Student: The target is an Arm DNA-binding domain-containing protein from Alphaproteobacteria: MPNYHLTKSKIDRIKATEKEVVYWDEALSGFGLRVKPSGVKSFVIQYRNRQTGRSKRKTLGRYGPTLSLNEAREMARGLLADVLRGADPVAEARSIRQSANMSDLAEQYLSEHA

The starting binder is a nanobody: QVQLAESGGGLVQPGGSLRLSCSASGGIDDLDEMGWYRQAPGKQRELVASISGIIRPSTNYADSVKGRFTISRDNVEKRVYLEMNNLKPEDTAVYYCNADDNGDSYWGQGTQVTVSS

Modelled complex:
């Protein structure tokens, strides 16, 4: 399967097809953009569960105002790195979500009052 | 292997409320995307609401139910809920629970919701 150099402009131009398609990021292995026939675009990670040997795919969130490409890639990088160290991405996603909520609140405050 | 079970359907008067629940079983580790669809007689199955995302949880609603229905989920208990308020006769349908796991899609058998005076 060919990898793509994902950019905001490319993502914005991708059109839905009759079948669900995942566009895997060239820059971060295991990170991709899923485009459903409805046109909904969501970021996913795919990794191998080290205990079972089975592939897992998890949706990070929907591409849009609440989750940019850059934010999703950085979060995916952290989660995928933690999998290599034997961590559970679901448990790590909870921790990242809690930390991101605090950072988002701080950034939102600054952007609203700068 | 993945089994989805809906509950909470029934007969209700217009303006009433119902809460649908769906539980997942069958050895599944994680559910990725969960949602509710409905199908009225003679119509195609349509999305009502869905919820996904492990970092940025997001919801999607059909325009016809926005502001009246709320989807939520419990990832620990592997459940998804649909709170339906201000129900209208046009909400009458069989409601189906849907879940995605590792790219595979699973469906419940459905629960009837009837809104009639």
């Amino acid at each position: 399967m060919p990898n793509y150099h994902l950019t905001k402009s490319k993502i914005d131009r991708i059109k839905a097809t009759e079948k669900e398609v995942v566009y895997w990021d060239e820059a971060l292995s295991g990170f991709g953009l899923r485009v459903k026939p409805s046109g909904v675009k969501s970021f996913v990670i795919q990794y191998r569960n080290r205990q079972t040997g089975r592939s897992k795919r998890k949706t990070l969130g929907r591409y849009g105002p609440t989750l940019s490409l850059n934010e999703a890639r950085e979060m995916a990088r952290g989660l995928l790195a933690d999998v290599l160290r034997g961590a559970d991405p679901v448990a790590e996603a909870r921790s990242i979500r809690q930390s991101a909520n605090m950072s988002d609140l701080a950034e939102q405050y600054l952007s609203e009052h700068a | 292997q993945v089994q989805l079970a809906e509950s909470g359907g029934g007969l209700v008067q217009p303006g009433g409320s119902l809460r649908l629940s769906c539980s997942a079983s069958g050895g599944i580790d994680d559910l990725d995307e969960m949602g509710w669809y409905r199908q009225a007689p003679g119509k195609q199955r349509e999305l009502v609401a869905s919820i996904s995302g492990i970092i940025r949880p997001s919801t999607n609603y059909a325009d016809s139910v926005k502001g009246r229905f709320t989807i939520s989920r419990d990832n620990v208990e592997k459940r998804v809920y649909l709170e339906m308020n201000n129900l209208k006769p046009e909400d009458t349908a069989v409601y189906y629970c849907n879940a995605d796991d590792n790219g595979d899609s699973y469906w419940g058998q459905g629960t009837q919701v009837t809104v009639s005076s």

With each chain numbered sequentially, how does it sit?

Tutor: In the binder's CDR1, D32 and E33 form salt bridges with target R34, and E33 also pairs with target K36. In CDR2, I54 and R56 hydrogen-bond backbone to backbone with the target strand at T59 and L60, while binder I55 rests against M75 and L79 on a target helix. In CDR3, D100 pairs with target K36, and N102 hydrogen-bonds to the target backbone at S55 and R57. All structures and outcomes here are computed, not measured.

Student: Does N102->M in the binder do anything to binding at all?

Tutor: Yes, it is predicted to strengthen it, and this mutant becomes the incumbent, the design that further changes build on. Methionine gives up asparagine's hydrogen bonds and lies across target Q46, S55, K56 and R57, a strand surface that may suit a long, flexible, nonpolar side chain. The pose also shifts, and binder D29 gains a backbone hydrogen bond to target K58 and a salt bridge with target R94.

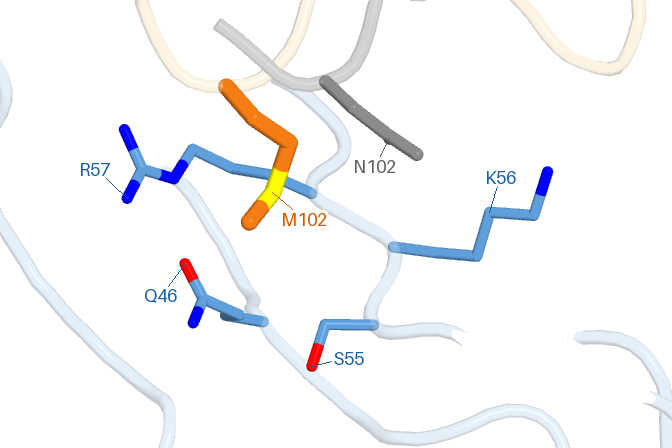
N102->M, with the old side chain in gray, the new one in orange, and target Q46, S55, K56 and R57 in blue. Each close-up shows one of several predicted models, with close polar atoms joined by dashes; the text goes by what most predictions agree on, which may be fewer bonds.

Student: Predict the consequence of I54->P with I55->L for target engagement.

Tutor: Weaker engagement is expected, so the incumbent stays. Position 54 loses its hydrogen bonds to target T59 and R97 and touches only V90. Position 55 slides from target M75 toward P89 and V90, and both it and binder R56 lose their backbone bonds to target L60. Proline has no backbone NH to donate, which could disrupt the strand pairing, though this mutant cannot separate the changes.

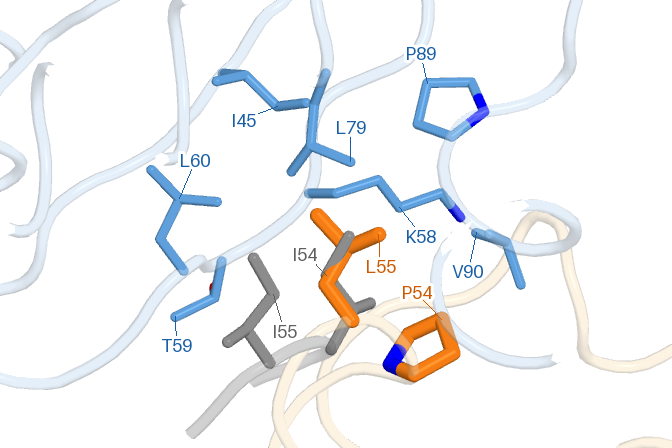
I54->P and I55->L near target T59, L60, L79, P89 and V90.

Student: Before I put P57->W with S58->D on the order sheet, does the pair hurt binding?

Tutor: No, it is modelled as essentially neutral and is not kept. Tryptophan leans on target R97, which proline only grazes, and aspartate turns a faint contact with target R62 into a salt bridge. However, binder I54 and I55 lose contacts with target L60, perhaps cancelling those gains.

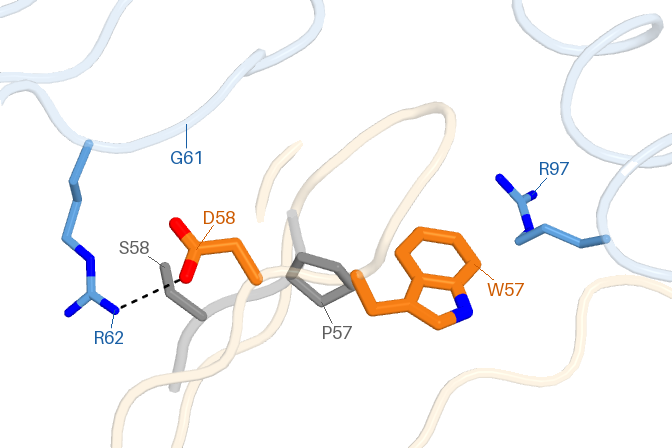
P57->W and S58->D beside target G61, R62 and R97.

Student: Does D30->K affect binding?

Tutor: Yes, it greatly weakens predicted binding. In the incumbent, D30 makes a salt bridge with target K56 and a backbone hydrogen bond to target K58. The mutant cannot be placed reliably, plausibly because it brings a positive charge up to those lysines.

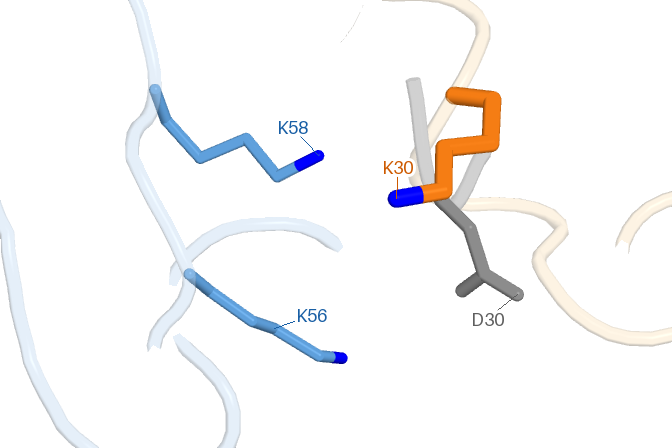
D30->K beside target K56 and K58.

Student: What would I55->L with M102->D mean for engagement?

Tutor: Much weaker engagement is predicted, with no trustworthy pose. The incumbent's I55 meets target M75 and L79, and its M102 covers the target strand around K56. A short, charged aspartate may be a poor substitute for that cover, even near basic residues, but this pair alone cannot assign blame.

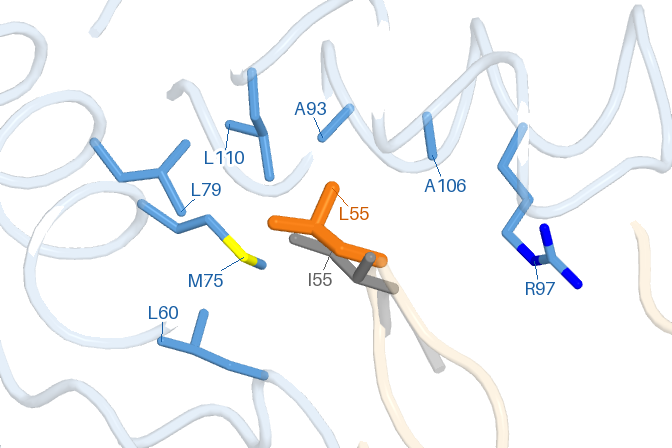
I55->L, one change of the pair, near target L60, M75, L79 and A93.

Student: If I order D101->Q, does binding suffer?

Tutor: Yes, predicted binding suffers. D101 only brushes target R57, and glutamine finds no lasting partner. Elsewhere, binder D29 loses its salt bridge with target R94, while binder D30 trades a backbone bond to target K58 for a salt bridge. Negative charge may help near this basic surface even without close contact.

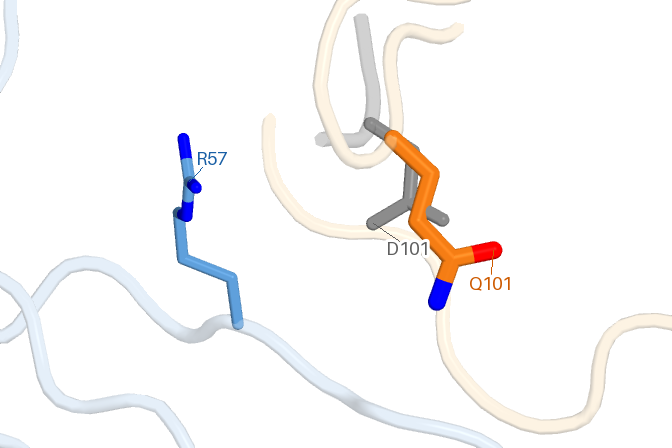
D101->Q beside target R57.

Student: Do G53->H and I54->E together do anything to binding?

Tutor: Yes, they are expected to weaken it sharply, and no convincing complex emerges. G53 skims target T59 to G61, where histidine may lack room. I54 sits against target L60 and A93, a nonpolar setting that would poorly accommodate glutamate's charge. Either change could be responsible.

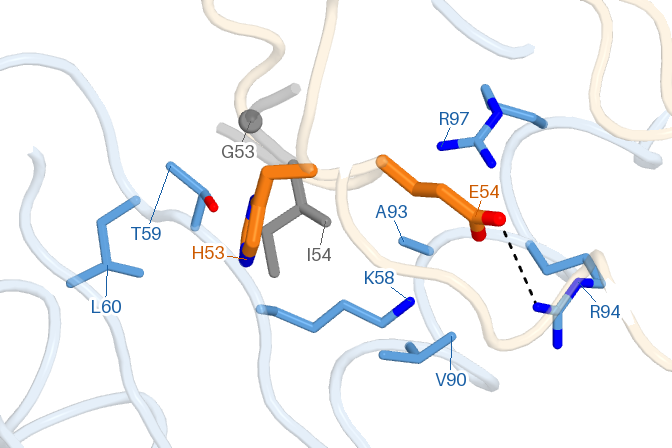
G53->H and I54->E near target T59, L60, V90 and A93.

Student: What is the forecast for D30->L with S52->K?

Tutor: Far weaker predicted engagement, again without a dependable pose. Leucine removes the acid that pairs with target K56. Lysine replaces a small serine lying against target T59, adding bulk and positive charge near target R34 and K36. Both are plausible liabilities.

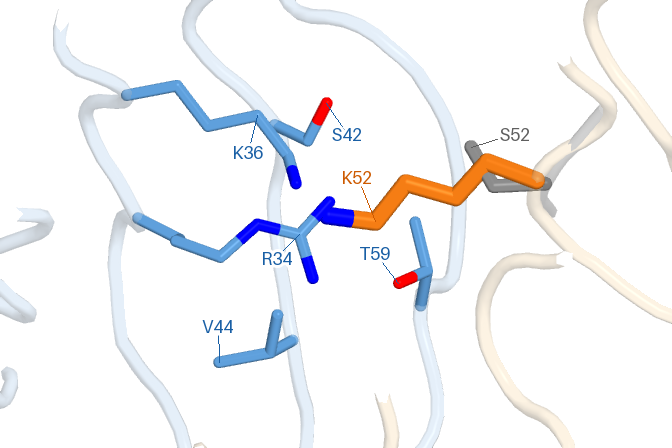
S52->K, with the mutant laid onto the earlier design's pose, near target R34, K36 and T59.

Student: Before I order I55->L on its own, does it hurt binding?

Tutor: No, it is predicted to help, and this becomes the incumbent. Leucine keeps the backbone bond to target L60 and the contacts with M75 and L79, and adds packing against L60 and A93. It may fit this hydrophobic patch more snugly, although binder D29 loses its salt bridge with target R94. This points to I54->P and M102->D as the likelier problems in the earlier pairs.

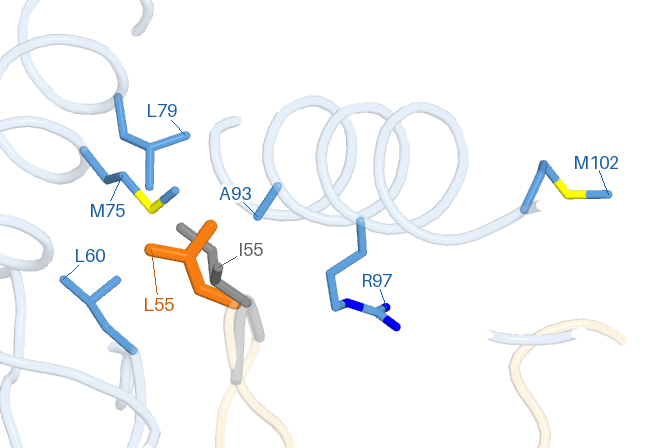
I55->L among target L60, M75, L79 and A93.

Student: Does D32->Q make any difference?

Tutor: Yes, computed binding is far weaker. D32 forms a salt bridge with target R34 and hydrogen-bonds to both the side chain and backbone of target T59. Glutamine reaches the target backbone at R57 and T59 but loses the salt bridge and the side-chain bond, and neighbouring CDR1 contacts rearrange. A short acid seems important here.

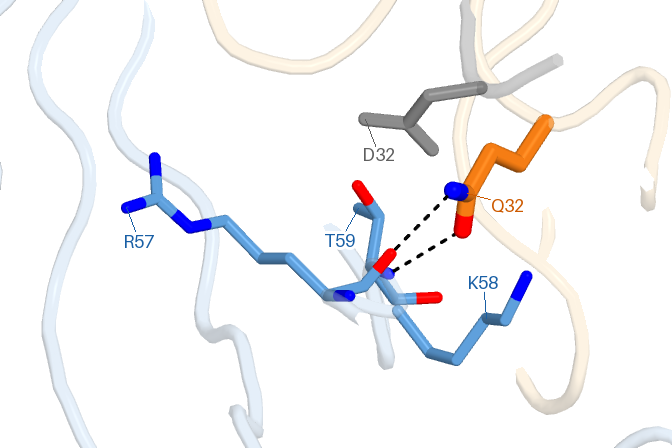
D32->Q, with the old binder laid onto the new pose, beside target R57, K58 and T59.

Student: Predict what I54->L does to engagement.

Tutor: It is expected to weaken it. Leucine retains the backbone bonds and the contacts with target L60, V90 and A93, and even adds K58, so the local contacts do not explain the result. Farther away, binder E33 loses its salt bridge with target R34, which may contribute.

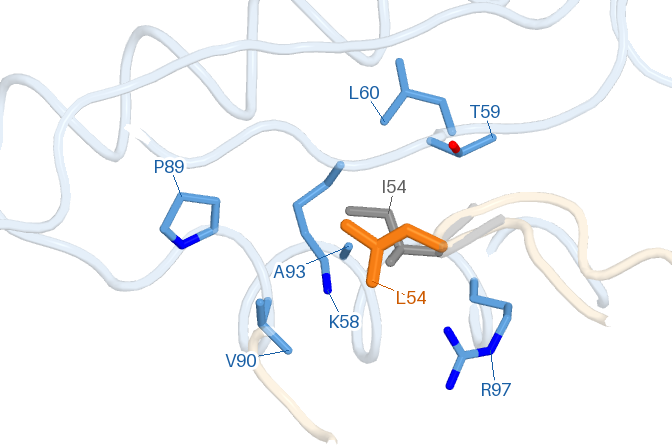
I54->L among target K58, T59, L60, V90 and A93.

Student: Would ordering L55->M with D101->Y cost me any binding?

Tutor: Yes, modelled binding drops. Methionine stays on the hydrophobic patch but loses target A93. D101, which pairs with target K56 in this incumbent, gives way to a tyrosine that hydrogen-bonds to the backbone of target S55. Binder I54 also loses backbone bonds to target L60 and R97. The cost could come from either change.

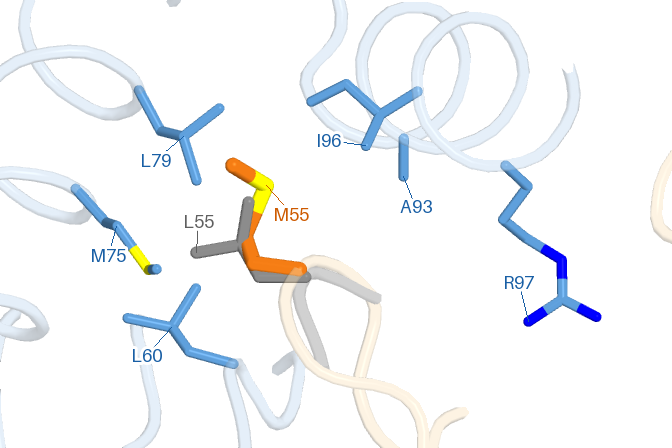
L55->M, one change of the pair, among target L60, M75, L79 and A93.

Student: Does D30->Y alter binding at all?

Tutor: Yes, it is predicted to weaken it. Aspartate touches target K56 and makes a backbone bond to K58, whereas tyrosine lies against target V90 instead. Binder L31, S52 and M102 each lose a contact too, suggesting that the ring unsettles the fit along the strand.

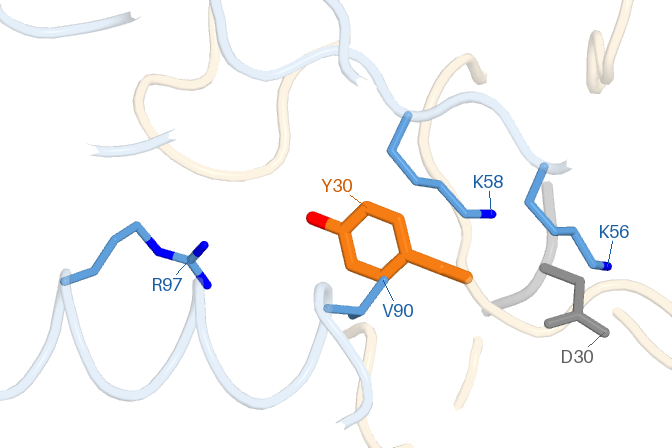
D30->Y near target K56, K58, V90 and R97.

Student: How should L31->Y with I54->V affect engagement?

Tutor: The prediction is much weaker engagement, with no reliable placement. L31 bonds through its backbone to target K58, and I54 pairs with target T59 and L60 while touching V90 and A93. Tyrosine might crowd the loop, or valine might leave a gap, but neither effect is isolated.

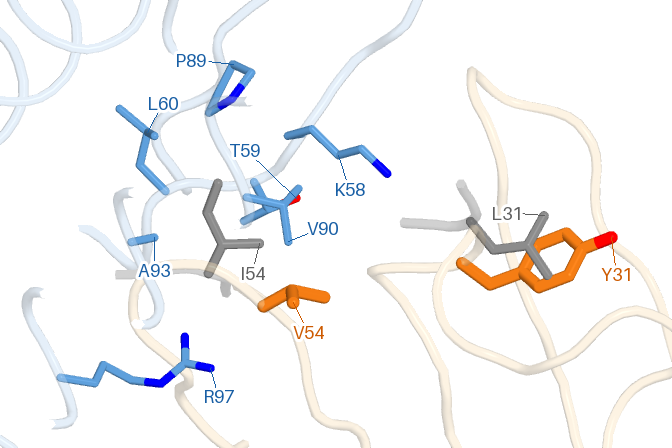
L31->Y and I54->V near target K58, T59, L60, V90 and A93.

Student: Before D32->Y goes on the order sheet, does it hurt binding?

Tutor: Yes, predicted binding suffers badly, and the binder finds no credible pose. A large neutral ring cannot reproduce aspartate's salt bridge with target R34 and may not fit against target K58 and T59. As with glutamine, the missing charge is a likely cause.

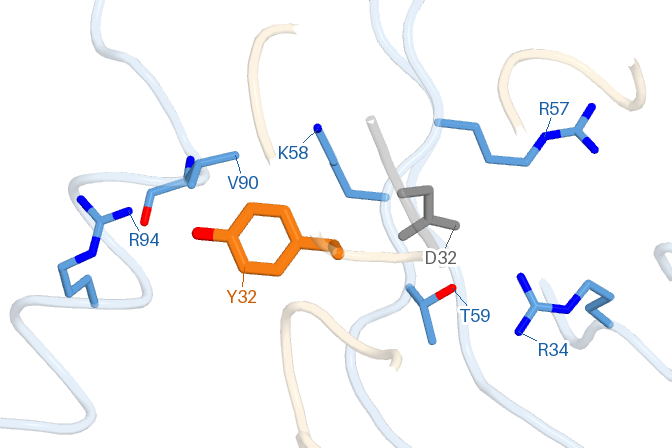
D32->Y, with the mutant laid onto the earlier design's pose, near target R34, K58 and T59.

Student: Do L31->V and P57->I together do anything to binding?

Tutor: Yes, they strengthen modelled binding, and both enter the incumbent. Valine keeps the backbone bond to target K58, and isoleucine rests on target R97 as proline does. Binder D30 regains its salt bridge with target K56 but loses its backbone bond to K58. The loops may settle more comfortably, but the contacts give neither change clear credit.

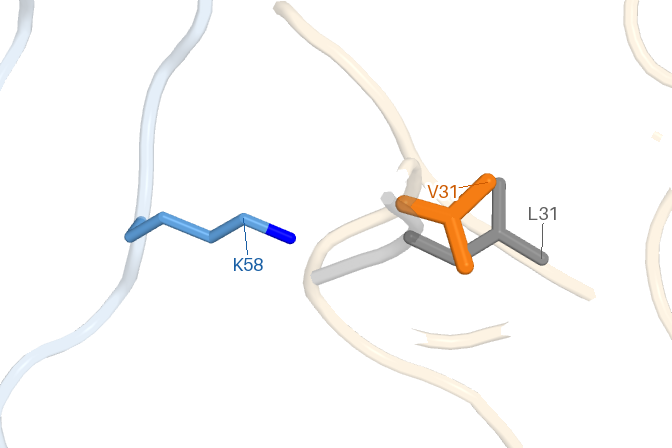
L31->V, one change of the pair, beside target K58.

Student: What consequence do you predict for M102->N?

Tutor: Far weaker engagement is expected. Methionine's spread over target Q46, S55, K56 and R57 shrinks to a hydrogen bond with the backbone of S55. New links from binder N60 to target R62 and binder E77 to target R97 evidently do not compensate. This supports the value of broad packing at 102.

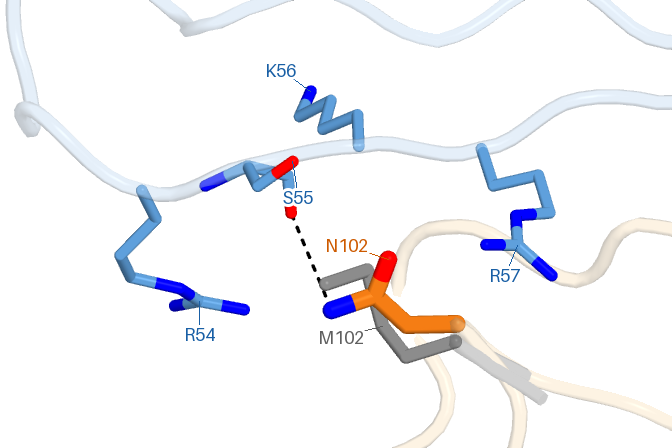
M102->N, with the old binder laid onto the new pose, beside target R54, S55, K56 and R57.

Student: If I order M34->I with L55->I, does binding suffer?

Tutor: No, the pair is predicted to help, and both changes are kept. Binder position 34 has no persistent target contact before or after. I55 keeps leucine's backbone bond and its current target neighbours, L60, M75, L79, A93 and I96. Binder D29 is no longer near the like charge of target D88, though binder S52 loses target T59 and binder R56 loses target E71. Since leucine wins the earlier comparison at 55, an indirect effect of I34 is plausible but unproven.

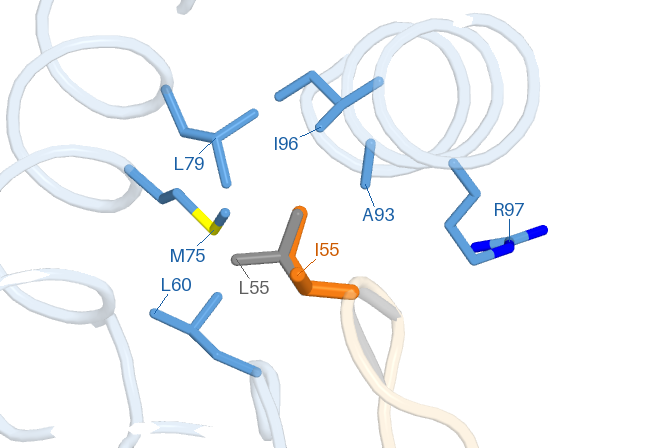
L55->I, one change of the pair, among target L60, M75, L79, A93 and I96.

Student: Which design comes out best overall?

Tutor: The one carrying L31->V, M34->I, P57->I and N102->M, with isoleucine restored at 55. Its predicted binding is far better than the starting design's, and its interface is modelled with confidence. Its sequence is: QVQLAESGGGLVQPGGSLRLSCSASGGIDDVDEIGWYRQAPGKQRELVASISGIIRISTNYADSVKGRFTISRDNVEKRVYLEMNNLKPEDTAVYYCNADDMGDSYWGQGTQVTVSS

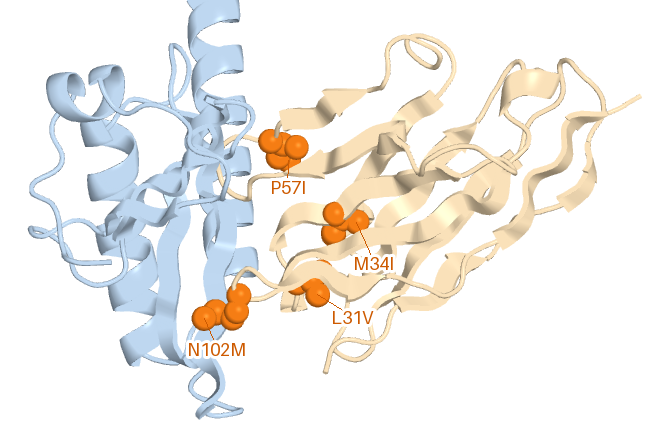
The whole final complex, with the target in pale blue, the binder in pale orange, and side chains that differ from the start as orange spheres.

Student: So what does this target want from a binder?

Tutor: The predictions favor acids facing its basic surface. Binder D32 and E33 meet target R34, with E33 also reaching K36. Binder D30 and D101 meet target K56, and binder D29 meets target R94.

They also favor a CDR2 backbone paired with target T59 and L60, with aliphatic side chains against the target's helices: isoleucine at binder 54, and isoleucine or leucine at 55. At binder 102, they favor methionine lying across the target strand. Binder V31, I57 and I34 belong to the best combination, though none is assessed alone.

They argue against replacing the binder's acids at 30, 32 and 101, or putting a short polar residue at 102. Even leucine is disfavored at 54. More tentatively, because the evidence comes from paired changes, avoid proline or charge at 54 and bulky side chains at 52 and 53.